# Mutating a nanobody against a Vibrio Hpt domain

A lone tryptophan sits on a helix near the end of our target, an Hpt domain-containing protein from Vibrio. It belongs to a mostly helical site that mixes hydrophobic and charged side chains. The binder is a 125-residue nanobody.

Target sequence: PADMQHHMATVYLETMTEDLEALKAHLHEPKHLLQTVHKIKGGLAQIGLERIHQSALLTEQLGRSDSPLYQTALERLITDLELSVNDVHHWVTQHT

Starting nanobody: QVQLVESGGGVVQTGDSLMLSCTVSGHISILRSVGWFRQTPRKQREFVAAIRIISDRTIYGNSVKGRFTVSRDNAKNMVYLRMNSLKPEDTAVYFCAVLRYLLDDIDPAAQADYWGQGTQVTVSS

Predicted structure:
């Protein structure tokens, strides 16, 4: 319940903030981000952010196939992650 | 499990205001959103408004932006839709729904996991 939700929110915030910064820092070298995208995908599946998980899945597929759409998918994933991280951060600060 | 019950529908005049309520019972994740949709007999179900539980950030459909407000009362597990400046075109059955985490560019109706039974709103001229 409430204690578990706070713990899960805190863990998400800590781990996803790091991964998000890695995406942003290396966006111009996207071939090096496949492991990061894979990690993000796994974390999203566990917390129930299904729509962003689907975005991460697509992004990973595009990167592995060397698609010209990979860069755009990464940018969309970053945007989606920023929204969720901002929301979770807000929630944690309201429930401290 | 999760149940939604809408209330507050009725018959009103053009220009009137009306507030709908949605009672959400059962446990839902803070990562969910609650949304309002409306259905007329000859059109597809239309997204009206939604609120993200985690942040209280709101999203509005273009046809209602500026006239409708969605809000919630965390303590009562209630979500509200205040409808101002009602027009005959707002006549519909209004549904609340529990949604997955909403993004700004994805069809909200496709993200609904649970629906209420609906409440009729009729706006006469």
């Amino acid at each position: 319940p409430a204690d578990m939700q706070h713990h899960m929110a805190t863990v998400y915030l800590e781990t996803m903030t790091e991964d998000l910064e890695a995406l942003k820092a290396h966006l111009h070298e996207p071939k090096h981000l496949l492991q990061t995208v894979h990690k993000i995908k796994g974390g999203l599946a566990q917390i129930g952010l299904e729509r962003i998980h689907q975005s991460a899945l697509l992004t990973e597929q595009l990167g592995r196939s060397d698609s010209p759409l990979y860069q755009t998918a990464l940018e969309r994933l970053i945007t989606d992650l920023e929204l969720s991280v901002n929301d979770v951060h807000h929630w944690v600060t309201q429930h401290t | 499990q999760v149940q939604l019950v809408e209330s507050g529908g009725g018959v009103v005049q053009t220009g009137d205001s009306l507030m709908l309520s949605c009672t959400v019972s059962g446990h839902i994740s803070i990562l969910r959103s609650v949304g309002w949709f409306r259905q007329t007999p000859r059109k597809q179900r239309e997204f009206v408004a939604a609120i993200r539980i985690i942040s209280d950030r709101t999203i509005y459909g273009n046809s209602v932006k500026g006239r409708f407000t969605v809000s919630r009362d965390n303590a009562k597990n209630m979500v509200y839709l205040r409808m101002n400046s009602l027009k005959p075109e707002d006549t519909a059955v209004y549904f609340c729904a529990v949604l997955r985490y909403l993004l700004d560019d994805i069809d909200p109706a496709a993200q609904a996991d649970y629906w209420g039974q609906g409440t009729q709103v009729t706006v006469s001229s």

Every structure and binding outcome here is computed, not measured. Numbering runs sequentially along each chain, without an antibody scheme.

At the start, the nanobody's I30 in CDR1 rests on that tryptophan, W91. CDR2 gathers around target D87, while Y101 in CDR3 lies against target L49, I52, L83, S84 and D87. All mutations are in the nanobody, and each variant is built on and compared with the best design so far.

## R52→K

Is the R52→K variant worth pursuing? Yes, it is predicted to bind better. In CDR2, lysine keeps arginine's salt bridge to target D87 but gives up touching L83. Elsewhere, the binder's S55 loses its hydrogen bond to D87, D105 switches its salt bridge from target R76 to R51, and Q111 gains a hydrogen bond to R51. The benefit may come from this rearrangement. K52 carries forward.

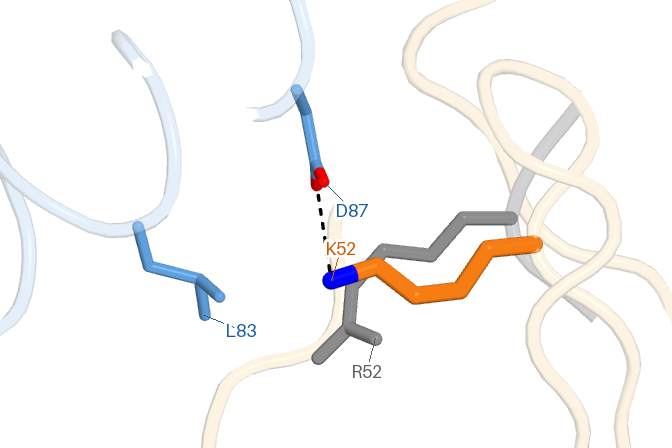
R52→K, with the old side chain in gray, the new one in orange, and target L83 and D87 in blue. In every panel, a dashed line is a polar contact in that particular model; the text goes by what most predictions agree on, which may be fewer bonds.

## R32→N + S55→H

Does R32→N + S55→H reduce affinity? Yes, the prediction is lower. CDR1 position 32 has no steady target contact either way. In CDR2, histidine hydrogen-bonds to target D87, which serine only grazed. However, the binder's D105 swings back to R76 and Q111 loses its hydrogen bond to R51, which may outweigh that gain. Neither mutation is kept.

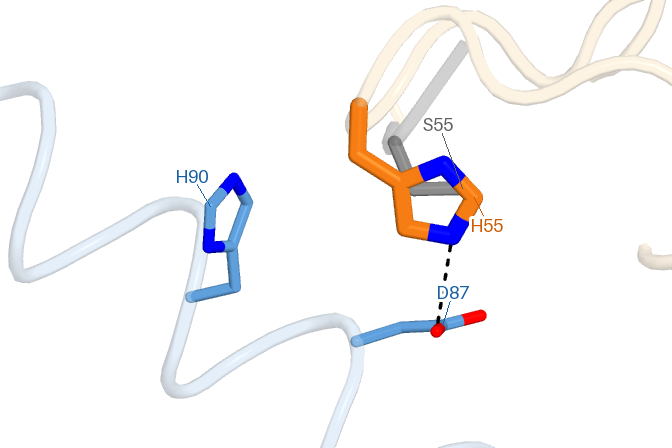
S55→H beside target D87 and H90.

## I30→E

What's the likely effect of I30→E? A large loss in predicted binding. Isoleucine packs against target W91, whereas the glutamate variant has no reliable pose. A charged carboxylate is probably a poor partner for that aromatic surface, and I30 stays.

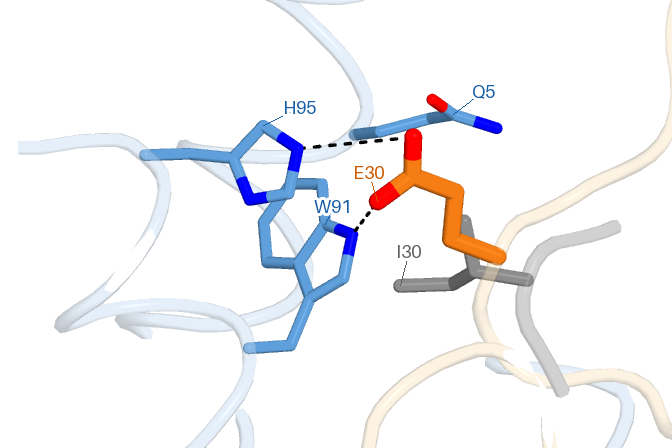
I30→E near target Q5, W91 and H95.

## I30→F + R100→K

Would I30→F + R100→K make the binder better? Probably, yes: predicted binding improves. Phenylalanine keeps the contact with target W91, reaches Q5 and A9, and hydrogen-bonds to Q5 through its backbone. The neighboring L31 picks up target G48. In CDR3, K100 lies against target R51, where arginine only brushed E50 and R51. Either mutation could be responsible, and both carry forward.

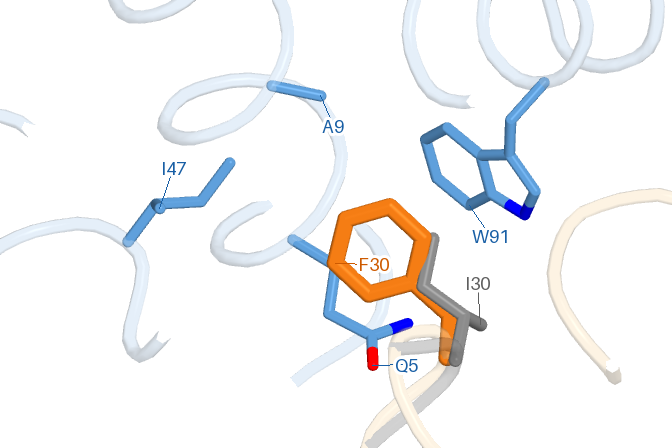
I30→F among target Q5, A9, I47 and W91.

## I54→W

Is I54→W worth pursuing? No, it is predicted to bind far worse. Isoleucine in CDR2 fits against target D87, V88 and W91. Tryptophan adds a hydrogen bond to D87 but loses V88, and the binder's L31 slips off G48. The big ring seems to suit this spot less well, so I54 stays.

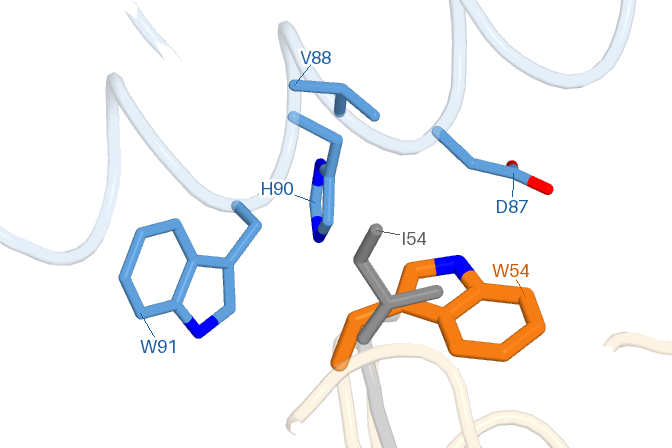
I54→W beside target D87, V88, H90 and W91.

## K52→L

Does K52→L reduce affinity? No, predicted affinity stays about the same. Leucine cannot form lysine's salt bridge to target D87, and the binder's Y101 loses hold of L83. But its S55 and R57 gain a hydrogen bond and a salt bridge to D87, which may compensate. With no clear gain, K52 stays.

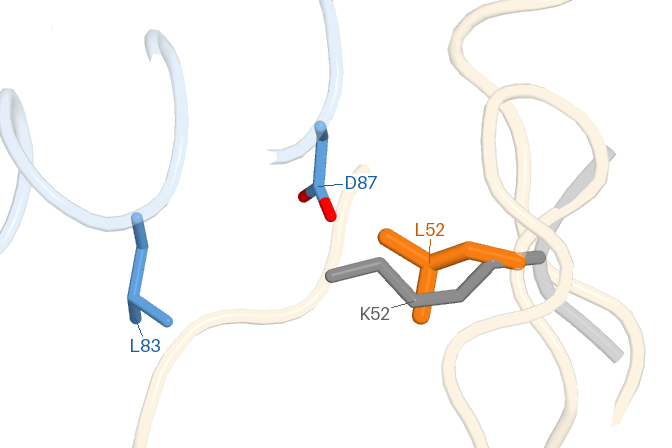
K52→L near target L83 and D87.

## I53→L + S55→T + I106→K

What's the likely effect of I53→L + S55→T + I106→K? A gain in predicted binding. Threonine packs against target D87 and H90, which serine only skimmed. Positions 53 in CDR2 and 106 in CDR3 make no steady target contact before or after. Threonine's extra methyl group is a plausible explanation, though it is not tested alone. All three carry forward.

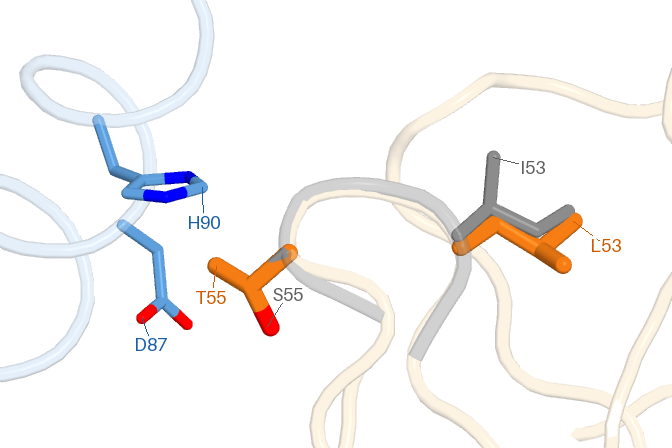
S55→T and I53→L, with target D87 and H90.

## F30→V + K52→R + I54→V

Would F30→V + K52→R + I54→V make the binder better? Probably not; the prediction is far worse, with no dependable pose. Both valines shrink side chains that touch target W91, while arginine replaces the lysine paired with D87. Thinner packing around W91 could explain it, but the effects cannot be separated. The variant is dropped.

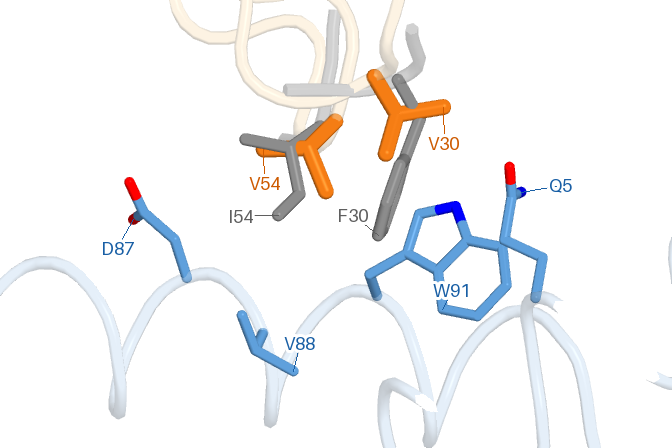
I54→V and F30→V laid onto the earlier design's pose, with target Q5, D87, V88 and W91.

## K100→S

Is K100→S worth pursuing? No, modelled binding is much worse. Lysine's long side chain lies along target R51, which serine hardly reaches. The binder's D113 is no longer close to the like-charged target E50, but any relief is apparently too small. Length or positive charge may matter here, and K100 stays.

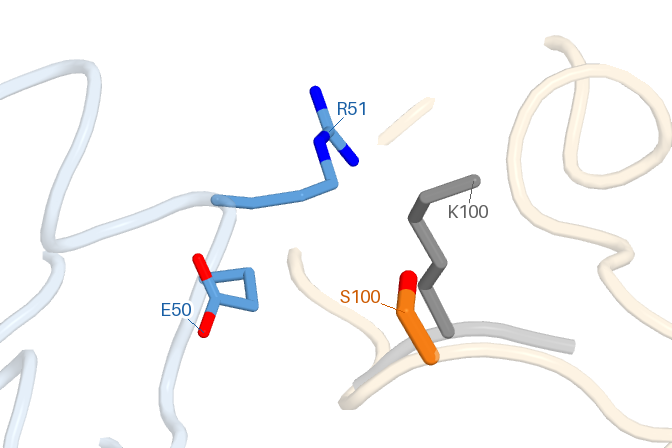
K100→S near target E50 and R51.

## L103→V

Does L103→V reduce affinity? Yes, it is predicted to. Valine keeps this CDR3 position's contacts with target R51, I52 and D80, and even adds L83. Yet R51 loses its hydrogen bonds to the binder's Q111 and the Y101 backbone, suggesting that the shorter side chain reseats the loop. L103 stays.

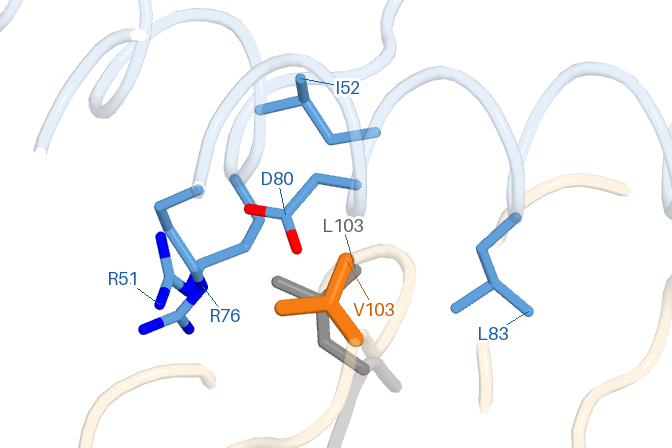
L103→V among target R51, I52, R76, D80 and L83.

## F30→L + L31→D

What's the likely effect of F30→L + L31→D? A steep drop in predicted binding, with no credible pose. F30 had covered target Q5 and W91, and L31 had covered I47, G48 and L49. A charge on that nonpolar patch is a likely culprit, although losing the aromatic ring may contribute. Both mutations are discarded.

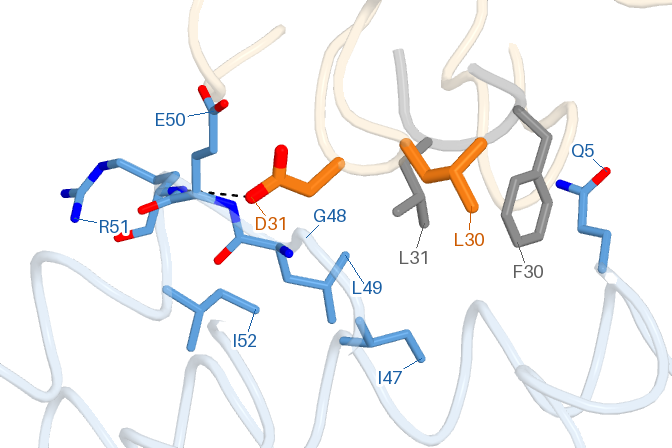
L31→D and F30→L near target Q5 and the stretch from I47 to I52.

## T55→W + L103→Q

Would T55→W + L103→Q make the binder better? Probably not; it looks far worse in the model, which finds no convincing pose. Tryptophan may crowd threonine's place by target D87 and H90, while glutamine puts a polar group where leucine met R51, I52 and D80. Either could be at fault, and neither is kept.

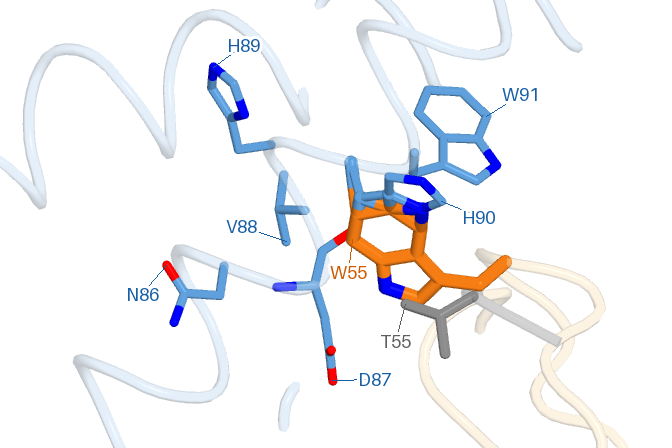
T55→W beside target N86 through W91.

## D105→T

Is D105→T worth pursuing? No, it is expected to bind far worse. Aspartate in CDR3 forms a salt bridge with target R51, but threonine makes no lasting contact. The binder's Y101 also loses its backbone hydrogen bond to R51. The negative charge probably helps hold that arginine in place, so D105 stays.

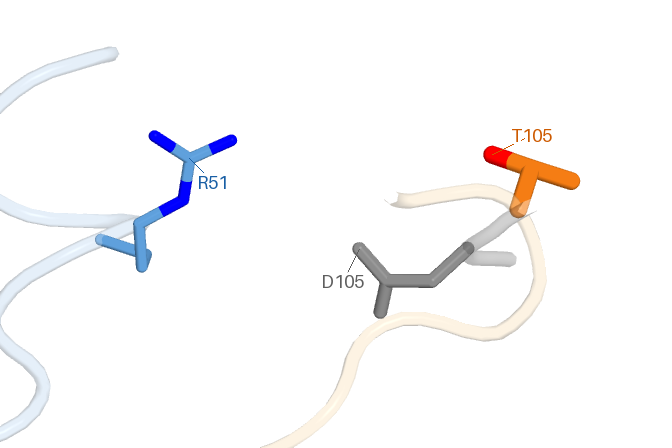
D105→T next to target R51.

## L31→G + T55→I + L102→I

Does L31→G + T55→I + L102→I reduce affinity? Yes, the prediction falls sharply and the pose becomes uncertain. Glycine removes the side chain covering target I47, G48 and L49. Isoleucine replaces both threonine against D87 and H90 and a CDR3 leucine that just brushes R51 and L83. The blame cannot be assigned, and all three are dropped.

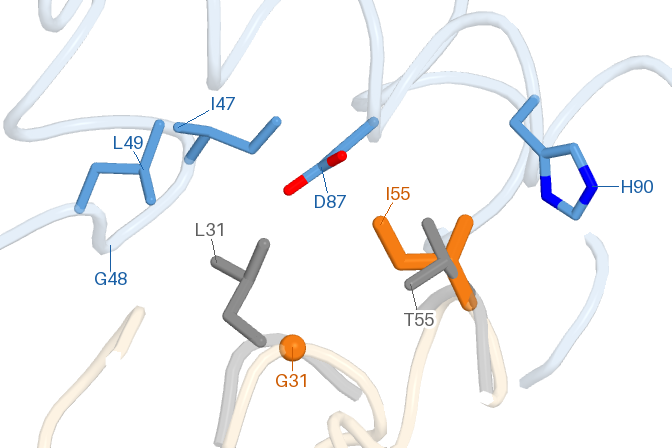
T55→I and L31→G laid onto the earlier design's pose, with target I47, G48, L49, D87 and H90.

## L31→H

What's the likely effect of L31→H? A large predicted loss. Histidine keeps none of leucine's steady contacts with target I47, G48 and L49. The pose shifts, bringing the binder's F30 onto I47. This single mutation suggests that the patch prefers a nonpolar partner, and L31 stays.

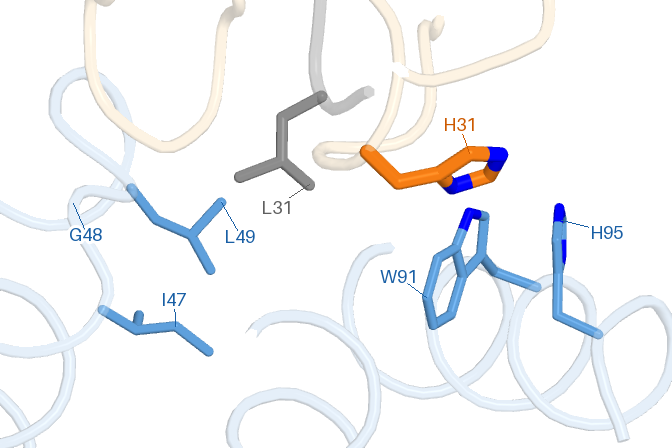
L31→H near target I47, G48, L49, W91 and H95.

## L102→Y

Would L102→Y make the binder better? Probably not; computed binding is far worse, and no trustworthy pose emerges. Leucine makes only glancing contact with target R51 and L83, so its contacts do not explain the size of the loss. Tyrosine may crowd the interface or distort CDR3. L102 stays.

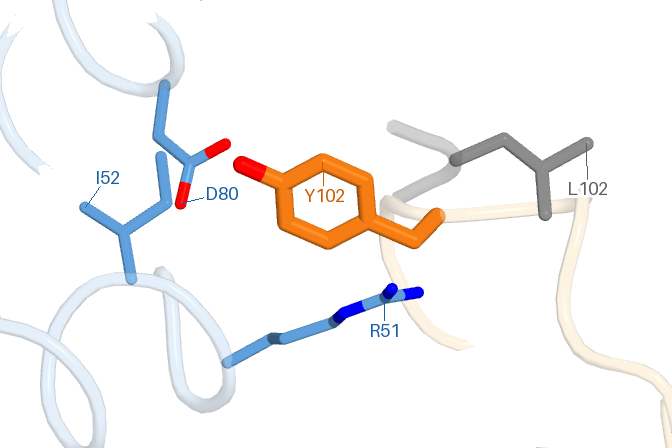
L102→Y near target R51, I52 and D80.

## What this target wants

The best design overall carries I30→F + R52→K + I53→L + S55→T + R100→K + I106→K. It has a confidently modelled interface and is predicted to bind far better than the starting nanobody.

Final nanobody: QVQLVESGGGVVQTGDSLMLSCTVSGHISFLRSVGWFRQTPRKQREFVAAIKLITDRTIYGNSVKGRFTVSRDNAKNMVYLRMNSLKPEDTAVYFCAVLKYLLDDKDPAAQADYWGQGTQVTVSS

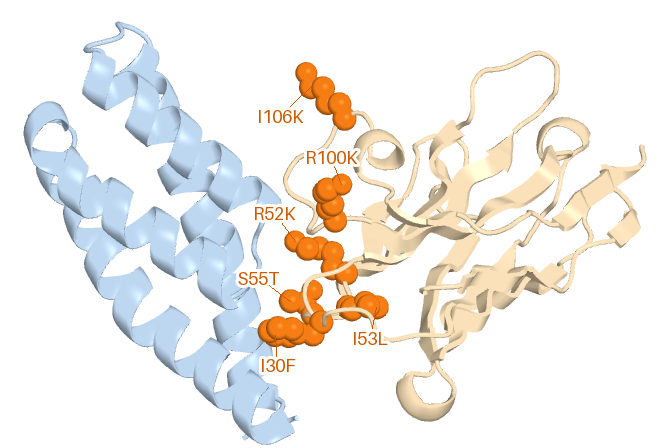
The final complex, with the target in pale blue, the binder in pale orange and the mutated side chains as orange spheres.

The predictions favor hydrophobic binder residues around target W91 and the I47 to L49 patch: F30, L31 and a moderately sized I54. Around target D87 they favor a compact T55 alongside K52 and R57, although the charge at 52 appears dispensable.

In CDR3, the favored arrangement surrounds target R51 with a long K100, a nonpolar L103, an acidic D105 and a hydrogen-bonding Q111. The binder's Y101 spans the site and hydrogen-bonds to R51, L83, S84 and D87. It looks central, but is never mutated.

The predictions argue against acidic or polar residues at binder positions 30 and 31, large aromatics at 54 and 102, shorter side chains at 100 and 103, and removing the charge at 105.